Minibinder variants against a secreted Streptomyces protein

The surface we are looking at belongs to a secreted protein from Streptomyces: a stretch of beta strands and flanking loops, where hydrophobic side chains lie among charged ones. A 77-residue minibinder was modelled across it. All structures and binding effects here were computed, and it would take experiments to confirm them.

The target, possibly one domain of the full protein: MRRLLLVPLLVAALTGCSAFGRDEACTQADAESRVSVVWRPADFGGQDAVRIRLCANGTCEERTSGSPGDPVASVSVRLPDDTGAATVPVRLTVTSVATGDKVVEDSARAKLTEQRPNGRSCPPTAWTATYRAQPGKGLTSPEGLKLQS

The starting binder: MKIYVKYLGWVRFAIFVPVDEPNGLERLFKLLKENGVIYFWLDDDGFVYAEVNEEIEKIKDPKLKEALLKALKEREQ

Predicted starting complex, target first:
Amino acid sequence: MRRLLLVPLLVAALTGCSAFGRDEACTQADAESRVSVVWRPADFGGQDAVRIRLCANGTCEERTSGSPGDPVASVSVRLPDDTGAATVPVRLTVTSVATGDKVVEDSARAKLTEQRPNGRSCPPTAWTATYRAQPGKGLTSPEGLKLQS
Amino acid sequence: MKIYVKYLGWVRFAIFVPVDEPNGLERLFKLLKENGVIYFWLDDDGFVYAEVNEEIEKIKDPKLKEALLKALKEREQ
Repeated sequence: MRRLLLVPLLVAALTGCSAFGRDEACTQADAESRVSVVWRPADFGGQDAVRIRLCANGTCEERTSGSPGDPVASVSVRLPDDTGAATVPVRLTVTSVATGDKVVEDSARAKLTEQRPNGRSCPPTAWTATYRAQPGKGLTSPEGLKLQS
Repeated sequence: MKIYVKYLGWVRFAIFVPVDEPNGLERLFKLLKENGVIYFWLDDDGFVYAEVNEEIEKIKDPKLKEALLKALKEREQ
């Protein structure tokens, strides 16, 4: 009856291993690589005035221009899970709900930006691009003063 | 202060402060820095884009935390 001492040892080893498993959350969690466009519904005539269609890399998403009480809206196209450093074709179409007329028709080639989930200890697993949609300007990159980190 | 947030993918958000908020952008930048959000930039139309790589549940300011969590819940729309 000498094997009883080994049982506590095995339990302690398993407990110790699980204590070091805290960083597994940064592996292949759905990284949500995507191309997004953001806009102000008021710029396009208010809630439900236009339909906004964003296509990226052959996949499209579409929505109406806004939600009640929200001065900002967005739509995103999800990219494949194996997306990496790439430049993807992007197309924006904004269509009047009332007339069917195209208010905006624009395209860009989006150079995807690496996103780092959970900071420096996890590998980057998401690649994104973000645009503004504005009447008359179409797709624009949101540029401005980058505040220091 | 009133802020509106949209999820742009993983850790990136768009943040909008209405033009009628007094010193809204200055107050937003201070709020972001005080809560550990240090990667952000402003476009010419009043939108701020931020990267929030800390756990949102650990953000101390309740209004900022609530706006970020709401944006995450709405990301599938």

Each variant was compared with the baseline, the best design up to that point.

1. I38V performed about the same as the baseline in silico. This binder loop residue only grazed target L147 as isoleucine, and target S149 as valine, so there was probably little packing to lose. The baseline stayed.

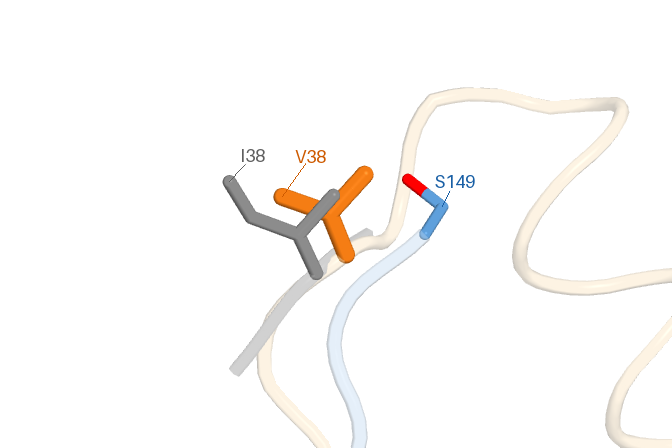
I38V near target S149, with the old side chain gray, the new one orange and the target blue. These views use one predicted model apiece and draw its polar contacts as dashes; the text follows the consensus of the predictions, so the two can differ.

2. F47E underperformed badly, leaving no reliable predicted pose. On binder strand 4, the phenylalanine had rested against target V38, R40, V72 and R132. Those arginines might seem to invite an acid, but burying a charge beside the valines was probably too costly.

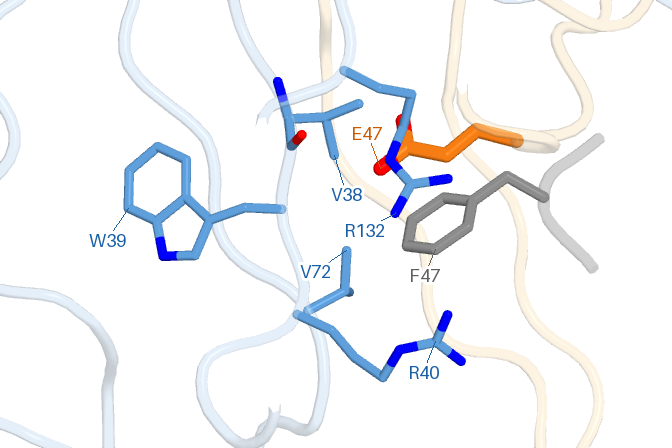
F47E laid onto the earlier pose, among target V38, R40, V72 and R132.

3. K6D with R12T also underperformed by a wide margin, and the binder could not be placed with confidence. K6, on strand 1, had formed a salt bridge with target D70 and lain along V72, A73 and S74, while R12, on strand 2, had touched target Q115. Aspartate could repel D70, though the mutations were not separated.

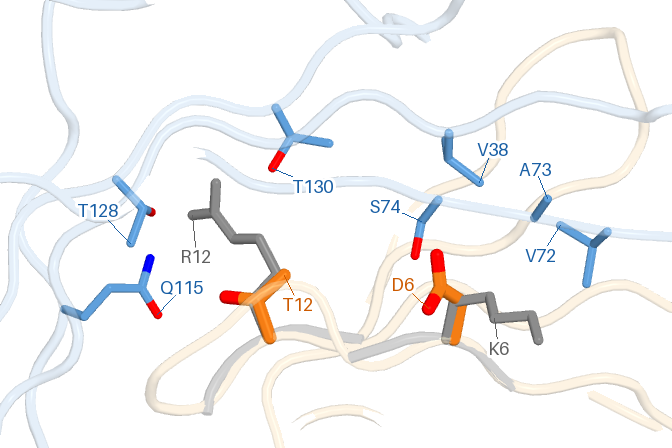
K6D and R12T on the earlier pose, with target V72, S74 and Q115.

4. With L8R, the design greatly underperformed and its docking became uncertain. The strand 1 leucine had packed against target S36 and T130, its backbone hydrogen-bonded to S36. A long, charged side chain probably fitted poorly where the chains came so close.

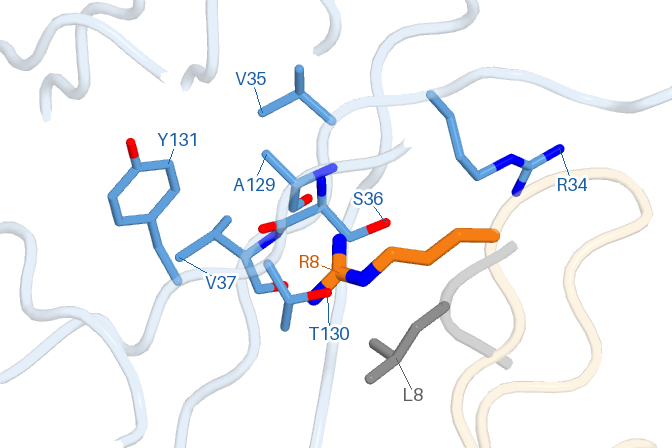
L8R on the earlier pose, beside target R34, S36 and T130.

5. W10S outperformed the baseline in silico and was carried forward. The loop tryptophan had leaned on target P117 and A126, whereas serine met Q115 and made a backbone-to-backbone hydrogen bond with E32. Binder V11 now reached target P117, and binder R12 and E51 hydrogen-bonded to target T130 and Q115, respectively. The smaller residue may have let the loop settle closer.

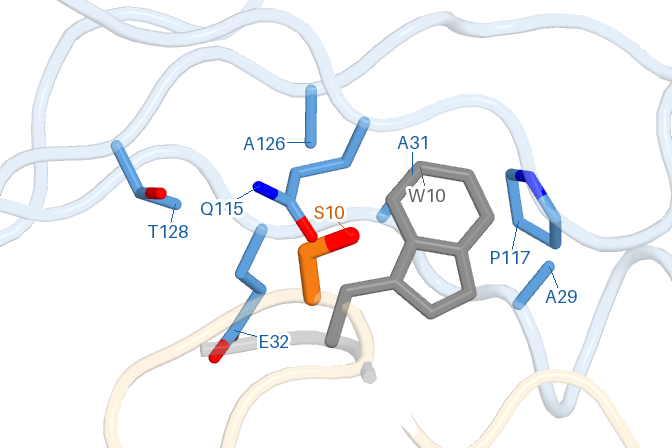
W10S with target E32, Q115, P117 and A126.

6. Y49F came out level with the baseline and was not kept. The strand 4 ring still met target V38, T130 and P142, but left R132. With other contacts both gained and lost, the hydroxyl appeared dispensable.

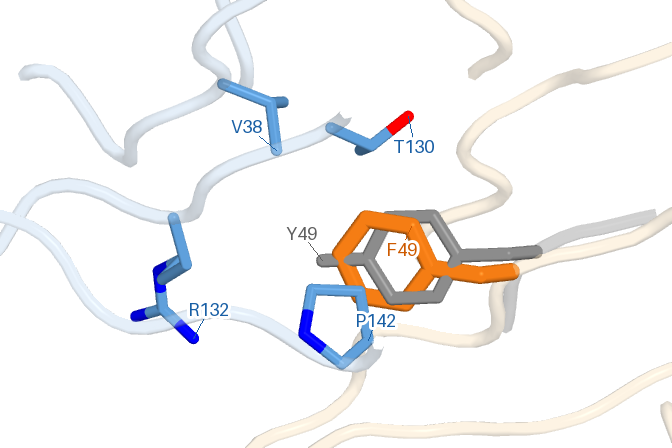
Y49F with target V38, T130, R132 and P142.

7. K6L underperformed severely, yielding no trustworthy model of the complex. Leucine offered hydrocarbon for target V72, A73 and S74, but could not replace the salt bridge to D70. This single mutation suggested that lysine's charge and reach mattered.

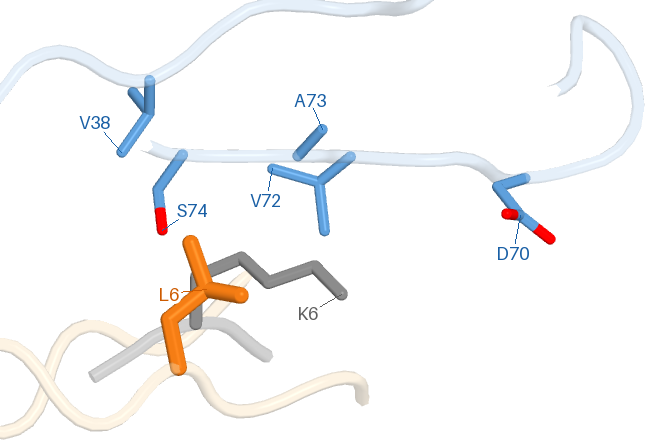
K6L with target D70, V72, A73 and S74.

8. F16E heavily underperformed, with no dependable pose. The ring on binder strand 2 had covered target R40, P71 and V72. As at binder position 47, a nearby arginine apparently could not compensate for putting an acid on a nonpolar patch.

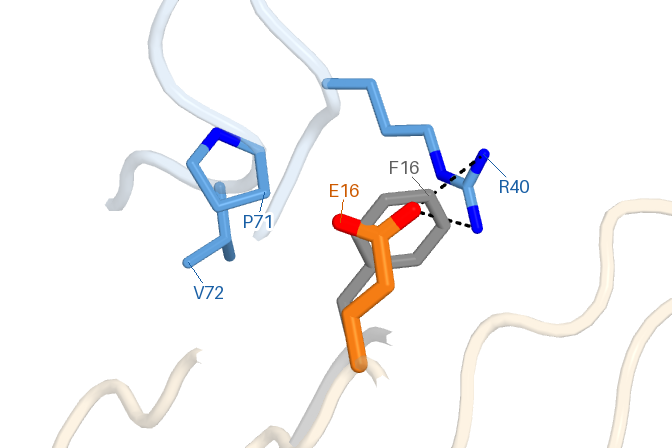
F16E with target R40, P71 and V72.

9. Together, F47W and E55K underperformed by a large margin. Tryptophan kept most of the phenylalanine's partners, exchanging target V38 for W39. In a binder loop, E55 had skimmed target Q28, and lysine settled against T27. Binder D43 also lost its packing with target P142. These modest shifts did not clearly explain the drop or identify the mutation responsible.

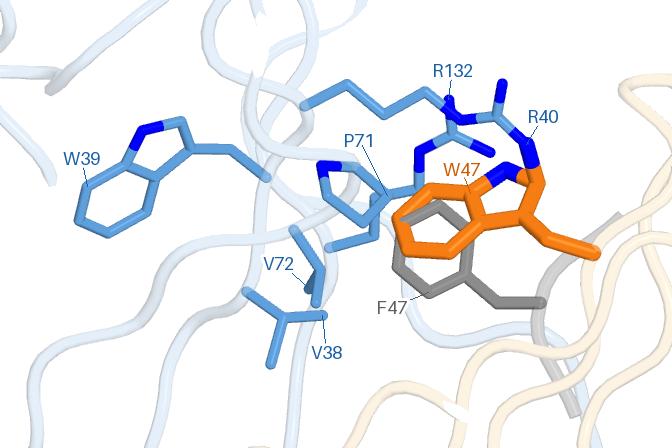
F47W with target V38, W39, R40, V72 and R132.

10. Y7D underperformed the baseline. The strand 1 tyrosine had lain against target R34, but aspartate made no salt bridge there and merely brushed S74 and S76. Binder S10 lost its backbone bond to target E32, so the ring may have helped position the neighboring loop.

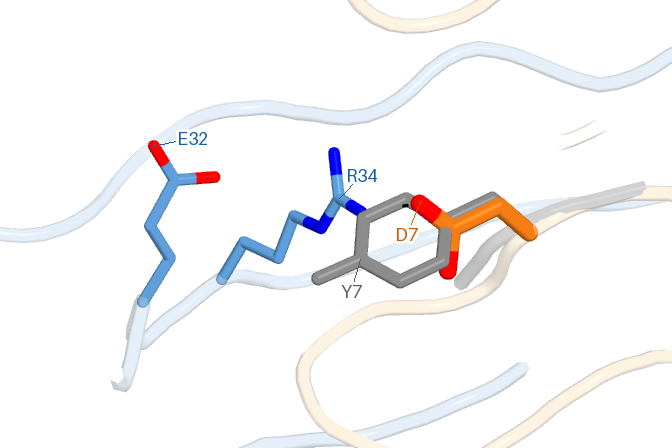
Y7D with target E32 and R34.

11. The pair F40L and E55R underperformed in silico. Position 40, on binder strand 3, made only glancing contact with the target's C-terminal tail before and after, while R55 reached target T27. Hydrogen bonds from binder R12 to target T130 and from binder D45 to target R40 disappeared. Either mutation could have been responsible.

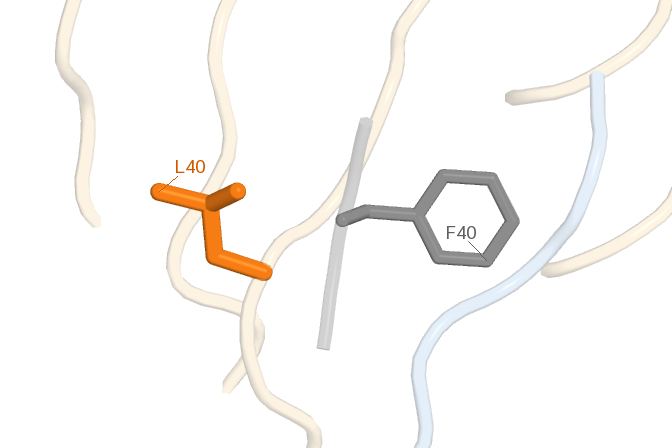
F40L, with the old binder laid onto the new pose and no target residue close enough to draw.

12. Combining F16L with D43L gave a variant that underperformed sharply and had no convincing placement. One mutation removed the ring over target R40, P71 and V72. The other, on strand 3, removed the acid paired with target R132. Both losses were plausible causes.

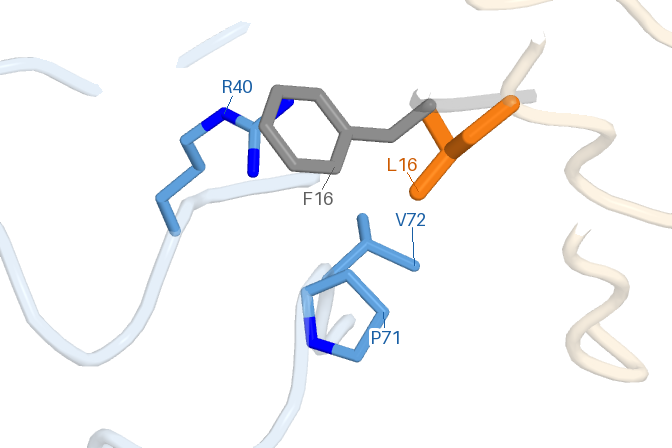
F16L with target R40, P71 and V72.

13. Y4P with R12I greatly underperformed, leaving the binding mode unresolved. Binder Y4 had rested on target D70 and P71, and binder R12 had hydrogen-bonded to target T130. Proline lacks a backbone NH and may have disrupted strand 1, although its effect was not isolated.

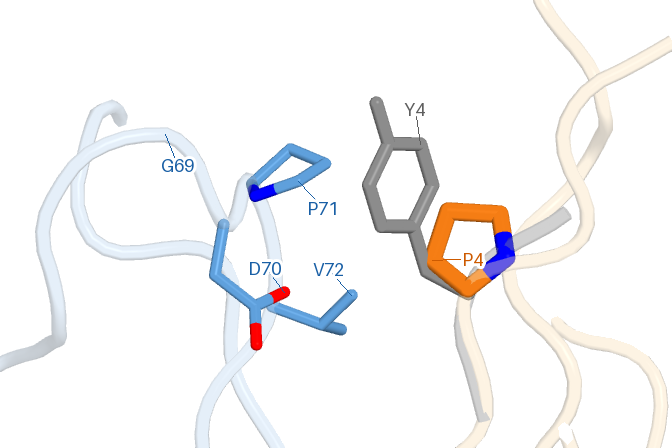
Y4P on the earlier pose, near target D70 and P71.

14. Y39R outperformed the baseline in silico and joined W10S. On strand 3, tyrosine had scarcely reached target Q148, whereas arginine packed against L147. Binder F29 now met target Q148, and the backbone of binder I38 hydrogen-bonded to target S149. Closer engagement of the tail apparently outweighed the losses, which included the bond from binder R12 to target T130.

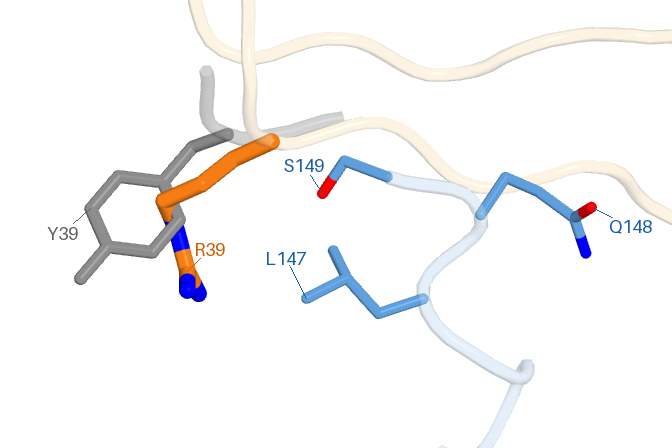
Y39R with target L147, Q148 and S149.

15. V11N with F47W outperformed that new baseline, and both were kept. The loop asparagine touched target P117 as valine had, and tryptophan retained target V38, W39, R40, V72 and R132. Elsewhere, binder K70 gained a salt bridge to target D70, while binder D44 lost its bridge to target K137. The contacts offered no clear explanation. Recall that F47W also appeared in variant 9: its partner mutation or the background probably made the difference.

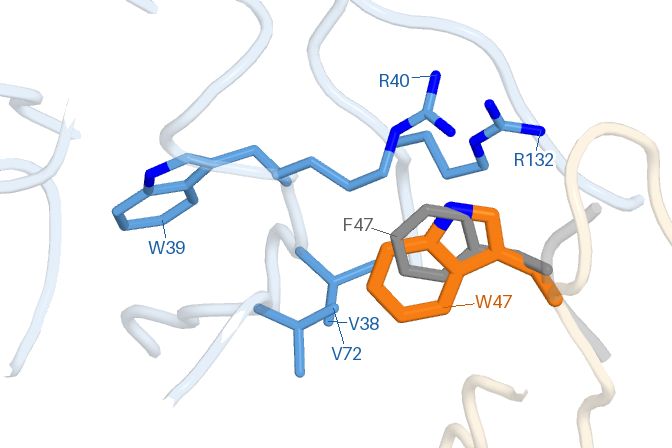
F47W among target V38, W39, R40, V72 and R132.

16. L8Q with L42T underperformed drastically, and no reliable pose emerged. Binder L8 had packed against target T130, and L42, on strand 3, against target Q148. Both replacements were more polar, which probably compromised packing at one or both sites.

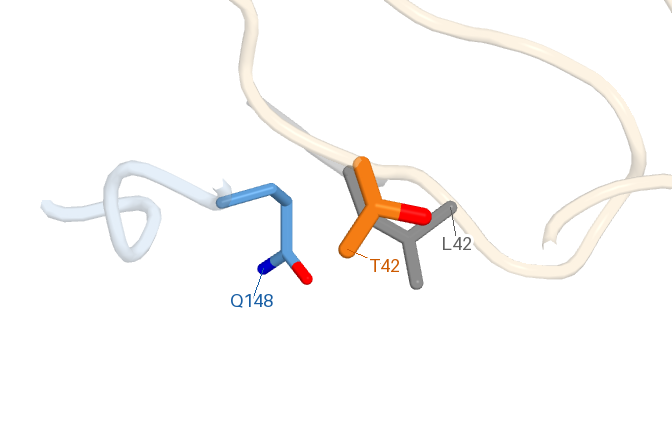
L42T on the earlier pose, beside target Q148.

17. Y7K underperformed in silico. Tyrosine had contacted target E32 and R34, and lysine instead brought a like charge close to R34. Backbone hydrogen bonds from binder L8 and S10 to target S36 and E32 were lost. Since neither charge had helped at position 7, the ring's packing seemed to be what counted.

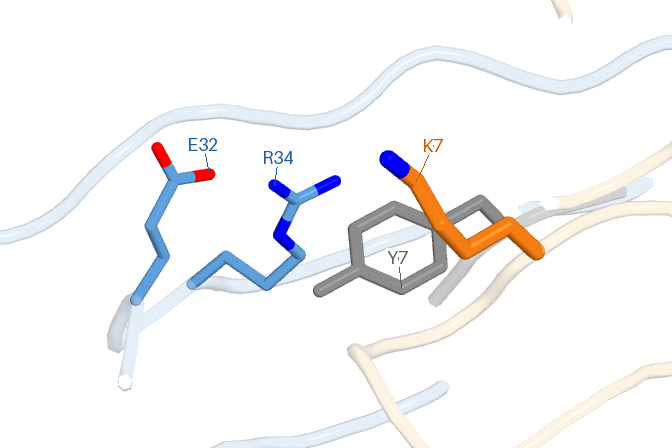
Y7K with target E32 and R34.

18. G9W with F40L underperformed by a wide margin, with no credible docking. The strand 1 glycine had sat near target E32, R34 and T128, perhaps leaving no room for tryptophan. Binder F40, however, had by now engaged target Q148 and S149, so its replacement may also have hurt.

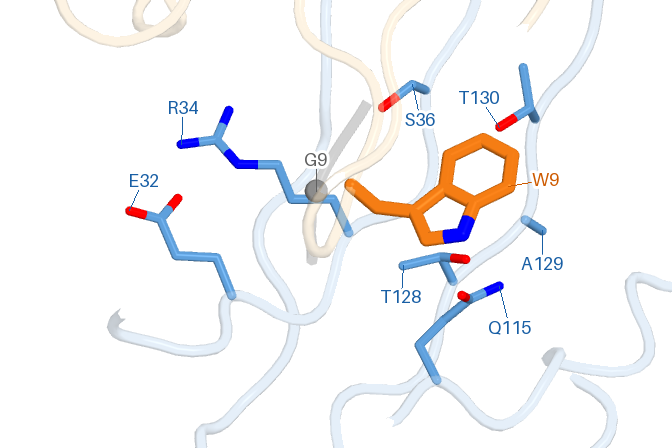
G9W on the earlier pose, near target E32, R34 and T128.

19. W41I with D43E strongly underperformed. On strand 3, tryptophan had spanned target L145, K146 and L147, while isoleucine reached P142 and L147. Glutamate preserved the salt bridge to target R132 but left L145. Across the interface, binder Y7 lost its packing and L8 its backbone bond. Keeping the charge was evidently not enough in this pair.

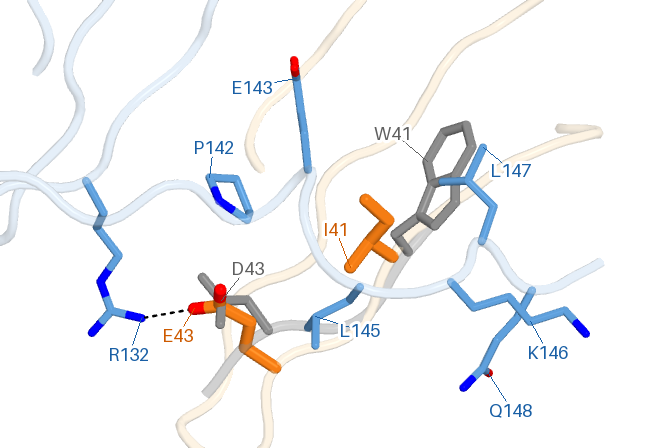
W41I and D43E with target R132, P142, L145, K146 and L147.

The best design was therefore variant 15, carrying W10S, V11N, Y39R and F47W. It far outperformed the starting binder in silico, and its interface was predicted with confidence.

Its sequence: MKIYVKYLGSNRFAIFVPVDEPNGLERLFKLLKENGVIRFWLDDDGWVYAEVNEEIEKIKDPKLKEALLKALKEREQ

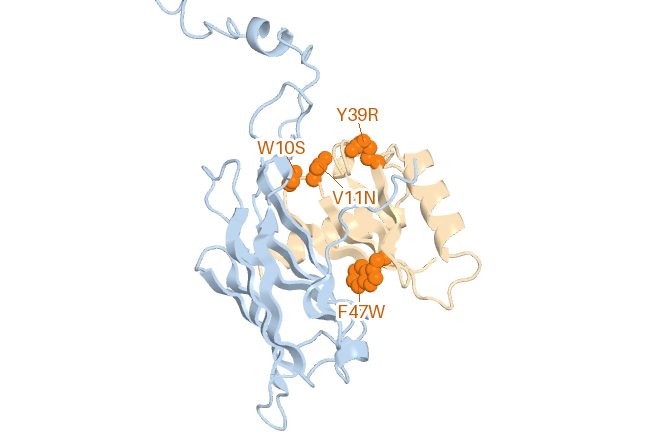
The whole final complex, with the target pale blue, the binder pale orange and side chains that differ from the start as orange spheres.

So what did this target want from a binder? The predictions favored aromatic rings at binder positions 16 and 47, covering the patch formed by target V38, R40, P71 and V72. Along strand 1, they favored lysine at 6 facing target D70, tyrosine at 7 against target R34, and leucine at 8 beside target S36 and T130. A small serine was preferred at loop position 10, and arginine at 39 beside the target's tail. Binder positions 38 and 49 tolerated conservative changes.

With less certainty, because the evidence came from paired mutations, the predictions favored keeping binder Y4 and G9, the tail-facing F40, W41 and L42, and D43 opposite target R132. The changes they most clearly disfavored were acids at 16 or 47, a charged replacement at 7 or 8, and loss of the lysine at 6. On this modelled surface, a nearby target arginine was a poor reason to trade a packed ring for an acid.